Designing a minibinder against a KTSC domain-containing protein

The surface the binder covers is a patch of strands and adjoining loops on a KTSC domain-containing protein from Hyphomicrobiales. The binder is a helical chain of 94 residues. All structures and binding effects here are computed rather than measured.

Target sequence: MSDAYVVQVSGLTAGIVVRDASAETFSFFAATHRFNALEGQQFAEPYAAERAARQLIARRDSLPGPELHHTS

Starting binder: MLYELLRRLEDFNRRLFETIQRNKREGASDEEVQRIFERAAREVEGIMREYGQEHLVTGILPEAEAVKSPDVKLDYLLVKSFVLIEDVENMINQ

Each variant is made from the running best, initially the starting binder. The first puts histidine in place of Glu89, in the binder's fourth helix. The starting binder cannot be placed reliably on the target, so its contacts are unknown. Our model estimates that binding hardly changes. The placement stays uncertain, and the edit is dropped.

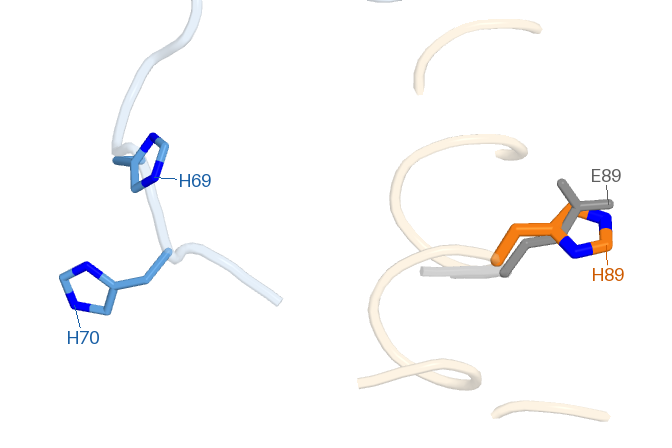
Histidine in place of Glu89 with target His69 and His70, showing the old side chain in gray, the new in orange and target residues in blue. Only one of the repeated predictions is pictured each time, with dashes for its possible hydrogen bonds; the description keeps to bonds found in a majority of the models.

Next comes alanine in place of Glu86, in the same helix. The substitution reduces predicted affinity. Neither design docks convincingly, so contacts cannot tell us why.

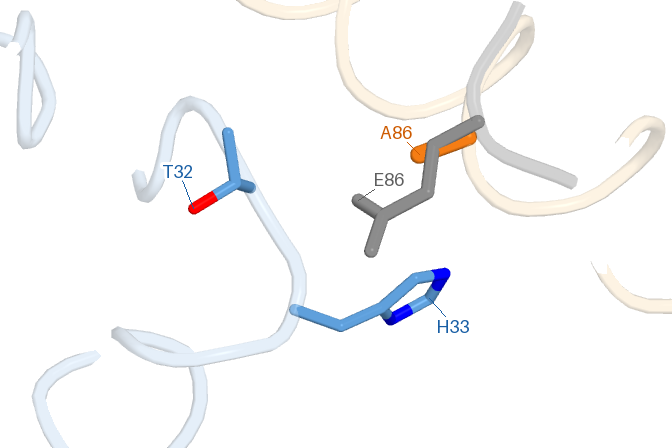
Alanine in place of Glu86, with target Thr32 and His33.

Two fourth-helix edits come together, isoleucine in place of Val72 and glycine in place of Asp87. Modelled engagement falls relative to the running best. The docking is still unresolved. Glycine may loosen the helix, but neither edit is tested alone.

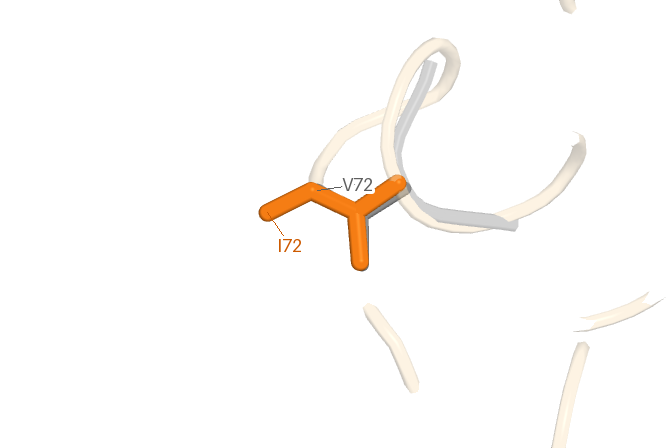
Isoleucine in place of Val72, with the old binder laid onto the new pose.

Consider alanine in place of Ser81, also in that helix. This variant is expected to bind worse. No dependable interface emerges to explain the loss.

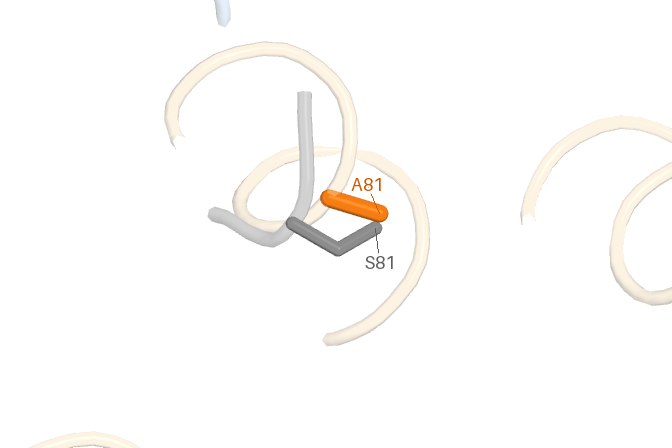
Alanine in place of Ser81.

In the preceding loop, tyrosine goes in place of Ser69. Set against the running best, this is a weaker predicted binder. Its contacts are also uncertain, and the starting binder stands.

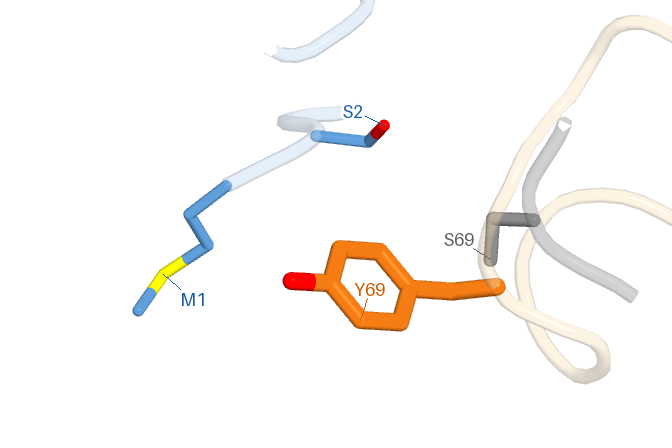
Tyrosine in place of Ser69, with target Met1 and Ser2.

Back in the fourth helix, take serine in place of Asp71 and methionine in place of Val79. With both introduced, the prediction is a large improvement, and this becomes the running best. The binder now has a defined seat. Its Ser71 hydrogen-bonds to target Ser2, and its Met79 lies against target Gly15, Ile16, Phe29 and Ala31. A small hydroxyl plausibly suits the polar partner, and a nonpolar chain the hydrophobic strands, but we cannot divide the credit.

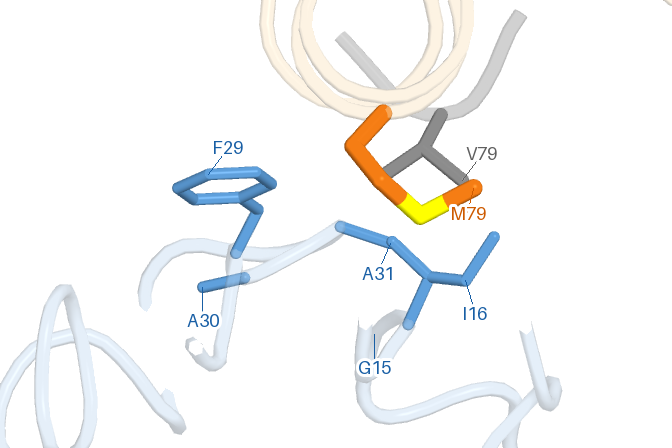
Methionine in place of Val79, with target Gly15, Ile16, Phe29, Ala30 and Ala31.

The same helix next receives tyrosine in place of Lys80 and tryptophan in place of Val83. Lys80 forms a salt bridge with target Glu39 and a hydrogen bond to the backbone of target Ala30, while Val83 rests on target Ala31 and His33. Our model estimates that binding drops sharply. The binder is no longer reliably placed. Lost charge pairing, added bulk or both could be responsible.

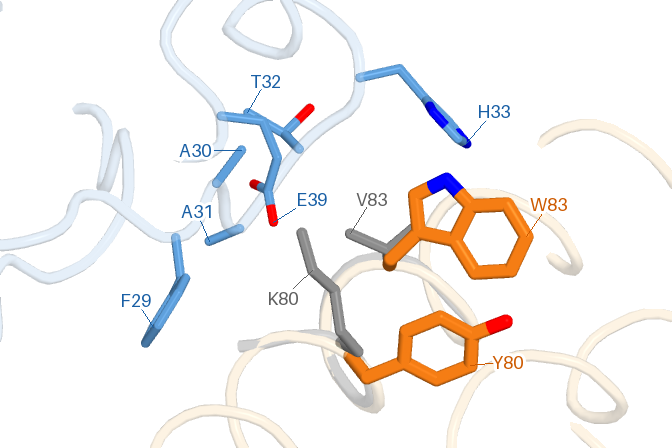
Tyrosine in place of Lys80 and tryptophan in place of Val83, overlaid on the earlier pose with target Phe29, Ala30, Ala31, Thr32, His33 and Glu39.

Now put glutamate in place of Asp75, a fourth-helix residue touching target Ile16 and Val18. The substitution lowers computed affinity. Glu75 keeps Ile16 but loses Val18, suggesting that the same charge on a longer chain fits less well in this design.

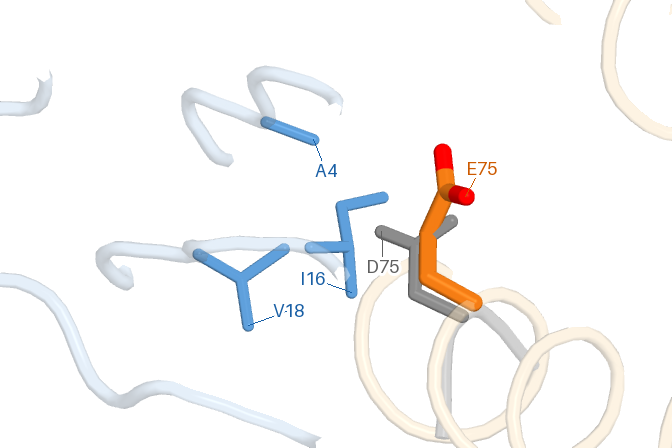
Glutamate in place of Asp75, with target Ala4, Ile16 and Val18.

Threonine in place of Asp75 comes with tyrosine in place of Phe82, which sits two turns along and meets target Ala31. Predicted engagement is greatly reduced. No trustworthy pose remains, so we cannot say whether the branched threonine or the extra hydroxyl of tyrosine matters more.

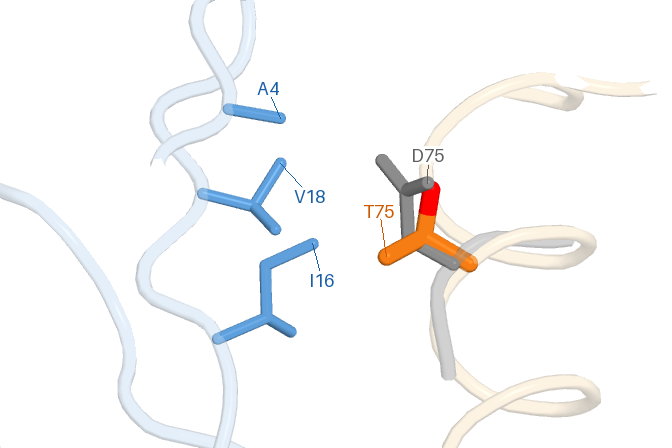
Threonine in place of Asp75, overlaid on the earlier pose with target Ala4, Ile16 and Val18.

Take tryptophan in place of Glu86. In the running best, this glutamate leans on two target loop residues, hydrogen-bonding to Thr32 and to the backbone of His33. The variant is expected to bind far worse. Its docking becomes uncertain, perhaps because a bulky ring cannot replace the hydrogen bonds a carboxylate accepts. Alanine, which also fares poorly here, cannot either.

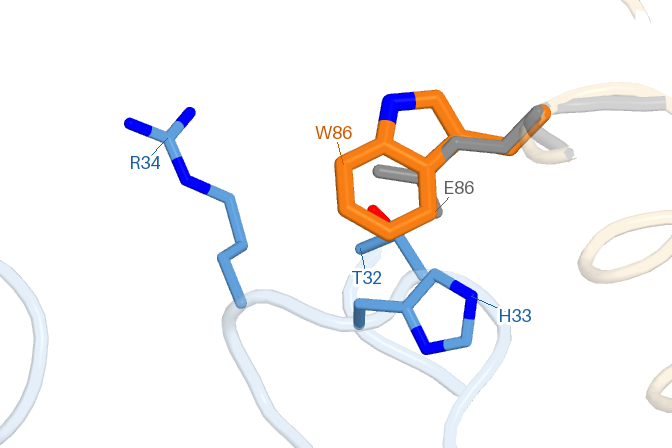
Tryptophan in place of Glu86, overlaid on the earlier pose with target Thr32, His33 and Arg34.

Next are aspartate in place of Ser71 and alanine in place of Asp87. The old residues hydrogen-bond to target Ser2 and His33, respectively. Against the running best, this is a much weaker predicted binder. It has no settled position, possibly because polar anchors at both ends of the helix change at once.

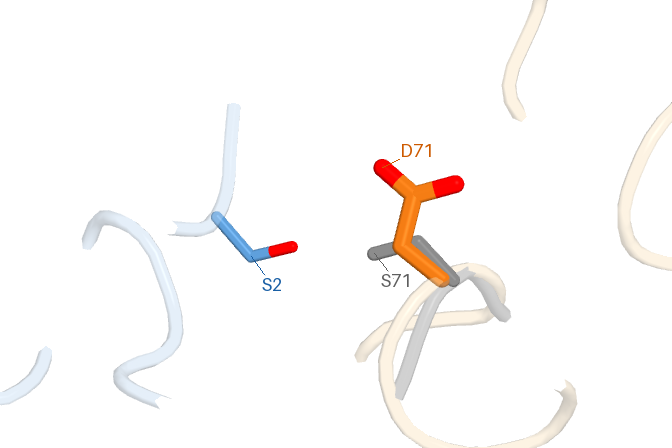
Aspartate in place of Ser71, overlaid on the earlier pose with target Ser2.

Lysine then goes in place of Val67, a binder loop residue with no consistent target partner. With this edit, the computed verdict is improvement, and the variant becomes the running best. Lys67 lies against target Phe29. Its long hydrocarbon stem probably reaches a ring that valine cannot.

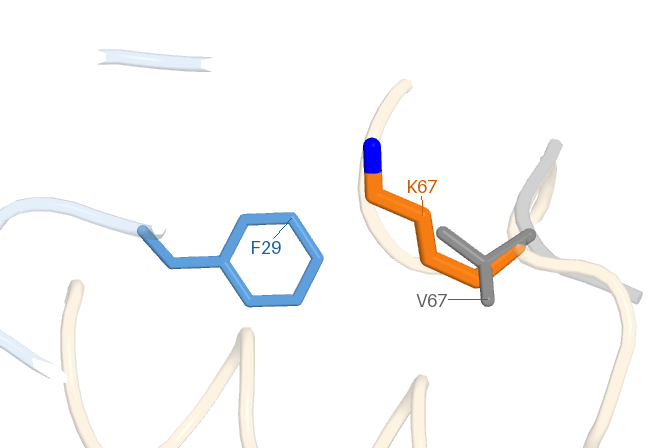
Lysine in place of Val67, with target Phe29.

Another pair is methionine in place of Lys68 and methionine in place of Phe82. Lys68, in the loop, only grazes target Asp20, and Phe82 contacts target Ala31. Our model estimates a steep loss of binding. The new contacts cannot be assigned. Both variants that alter Phe82 fare badly, hinting that its ring matters, though each carries a second edit.

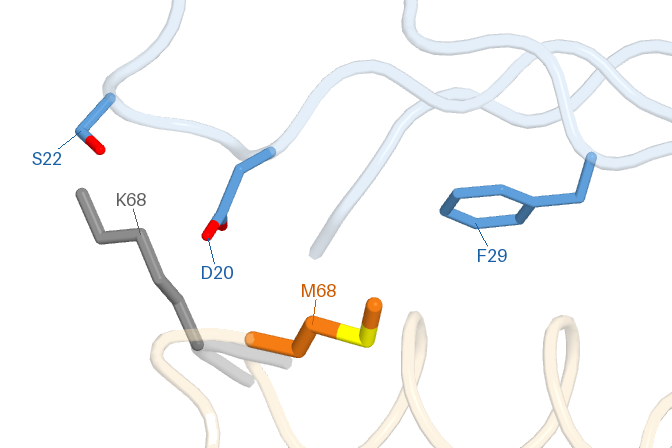
Methionine in place of Lys68, overlaid on the earlier pose with target Asp20, Ser22 and Phe29.

Glutamate in place of Asp75 returns, now alongside Lys67, with the aspartate still touching target Ile16 and Val18. The substitution is about neutral for predicted affinity and is not kept. Glu75 meets target Ala4 and Val18, so trading one contact for another may balance out. An edit's effect can depend on the design that receives it.

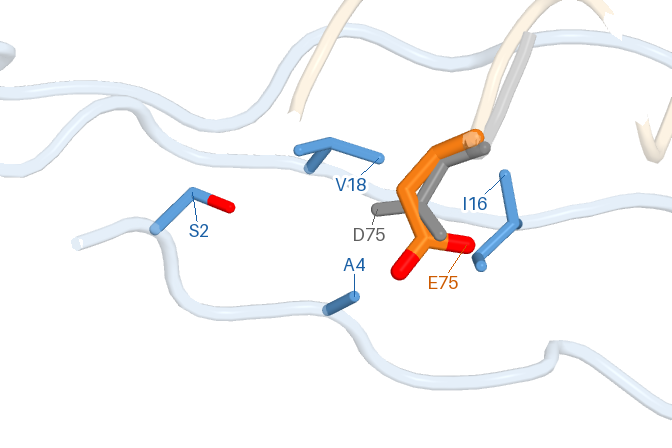
Glutamate in place of Asp75, with target Ser2, Ala4, Ile16 and Val18.

Now phenylalanine goes in place of Val83, which sits against target Ala31 and His33. Modelled engagement falls far below the running best. Yet Phe83 touches target Ala30, Ala31, Thr32, His33 and Asn36, and its backbone hydrogen-bonds to that of Ala31. Meanwhile, binder Glu86 loses its hydrogen bond to target Thr32. The ring may crowd this loop, as tryptophan might: touching more residues need not mean fitting better.

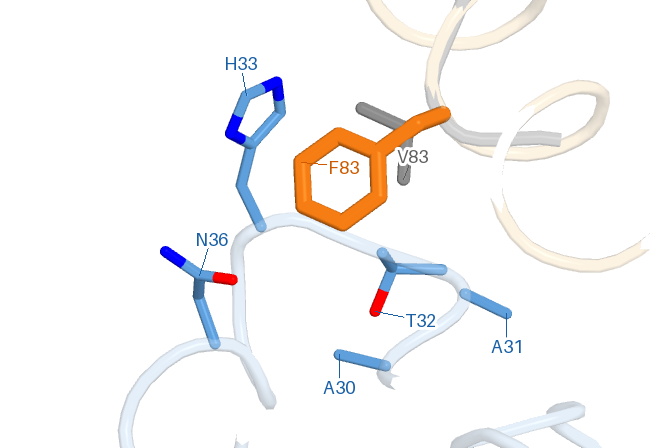
Phenylalanine in place of Val83, with target Ala30, Ala31, Thr32, His33 and Asn36.

Consider alanine in place of Met79, which covers target Gly15, Ile16, Phe29 and Ala31. This variant is expected to bind better and becomes the running best. Ala79 retains Ile16 and Phe29. Binder Ser71 gains contact with target Met1 and a hydrogen bond to the Ser2 backbone, and binder Val72 reaches target Asp20. In exchange, Asp75 leaves target Ile16, and Glu86 loses its hydrogen bond to target Thr32, so that bond appears dispensable. A small, helix-favoring residue may let the helix settle more comfortably than long methionine or branched valine does.

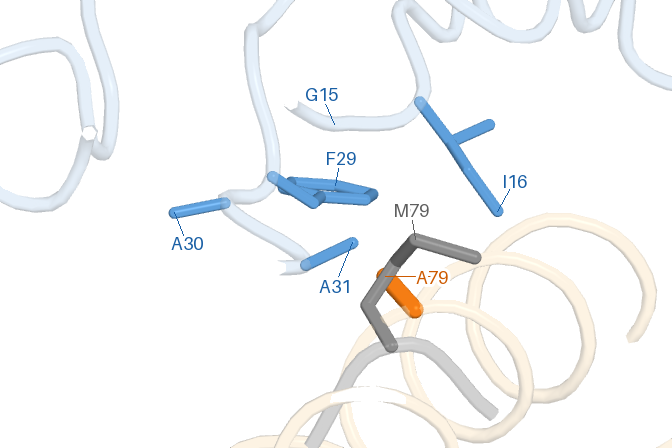
Alanine in place of Met79, with target Gly15, Ile16, Phe29, Ala30 and Ala31.

This variant is the overall best, differing from the start by Lys67, Ser71 and Ala79. It is predicted to bind far better, through a confidently modelled interface.

Final binder: MLYELLRRLEDFNRRLFETIQRNKREGASDEEVQRIFERAAREVEGIMREYGQEHLVTGILPEAEAKKSPSVKLDYLLAKSFVLIEDVENMINQ

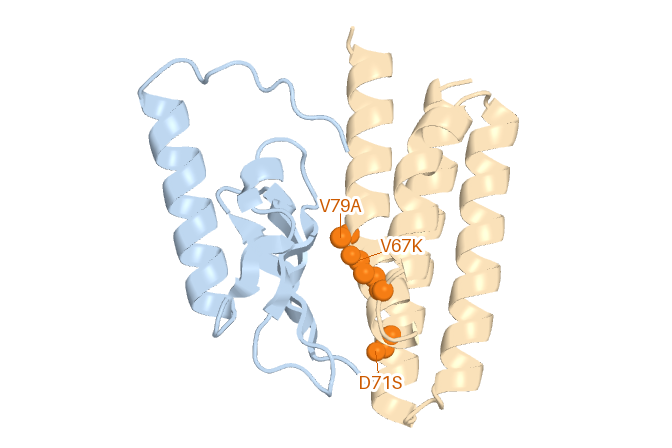
The whole final complex, with the target pale blue, the binder pale orange and side chains that differ from the start as orange spheres.

The predictions favor a binder that lays its fourth helix across the target's strands, with a nonpolar center. Small Ala79, flanked by Val72, Tyr76 and Leu78, covers the patch formed by target Ile16, Val18 and Phe29, and long Lys67 reaches Phe29 from the loop. Binder Phe82 and compact Val83 meet target Ala31.

Around that center, they favor polar partners: binder Ser71 and Asp75 for target Ser2, Ser69 for target Asp20, positive Lys80 for target Glu39, and acidic Glu86 and Asp87 for target His33. They argue against large aromatics at binder position 83 and against alanine or tryptophan at 86, while lengthening Asp75 gains nothing. Replacing Lys80, Phe82 or Asp87 also looks risky, although that evidence comes only from paired edits.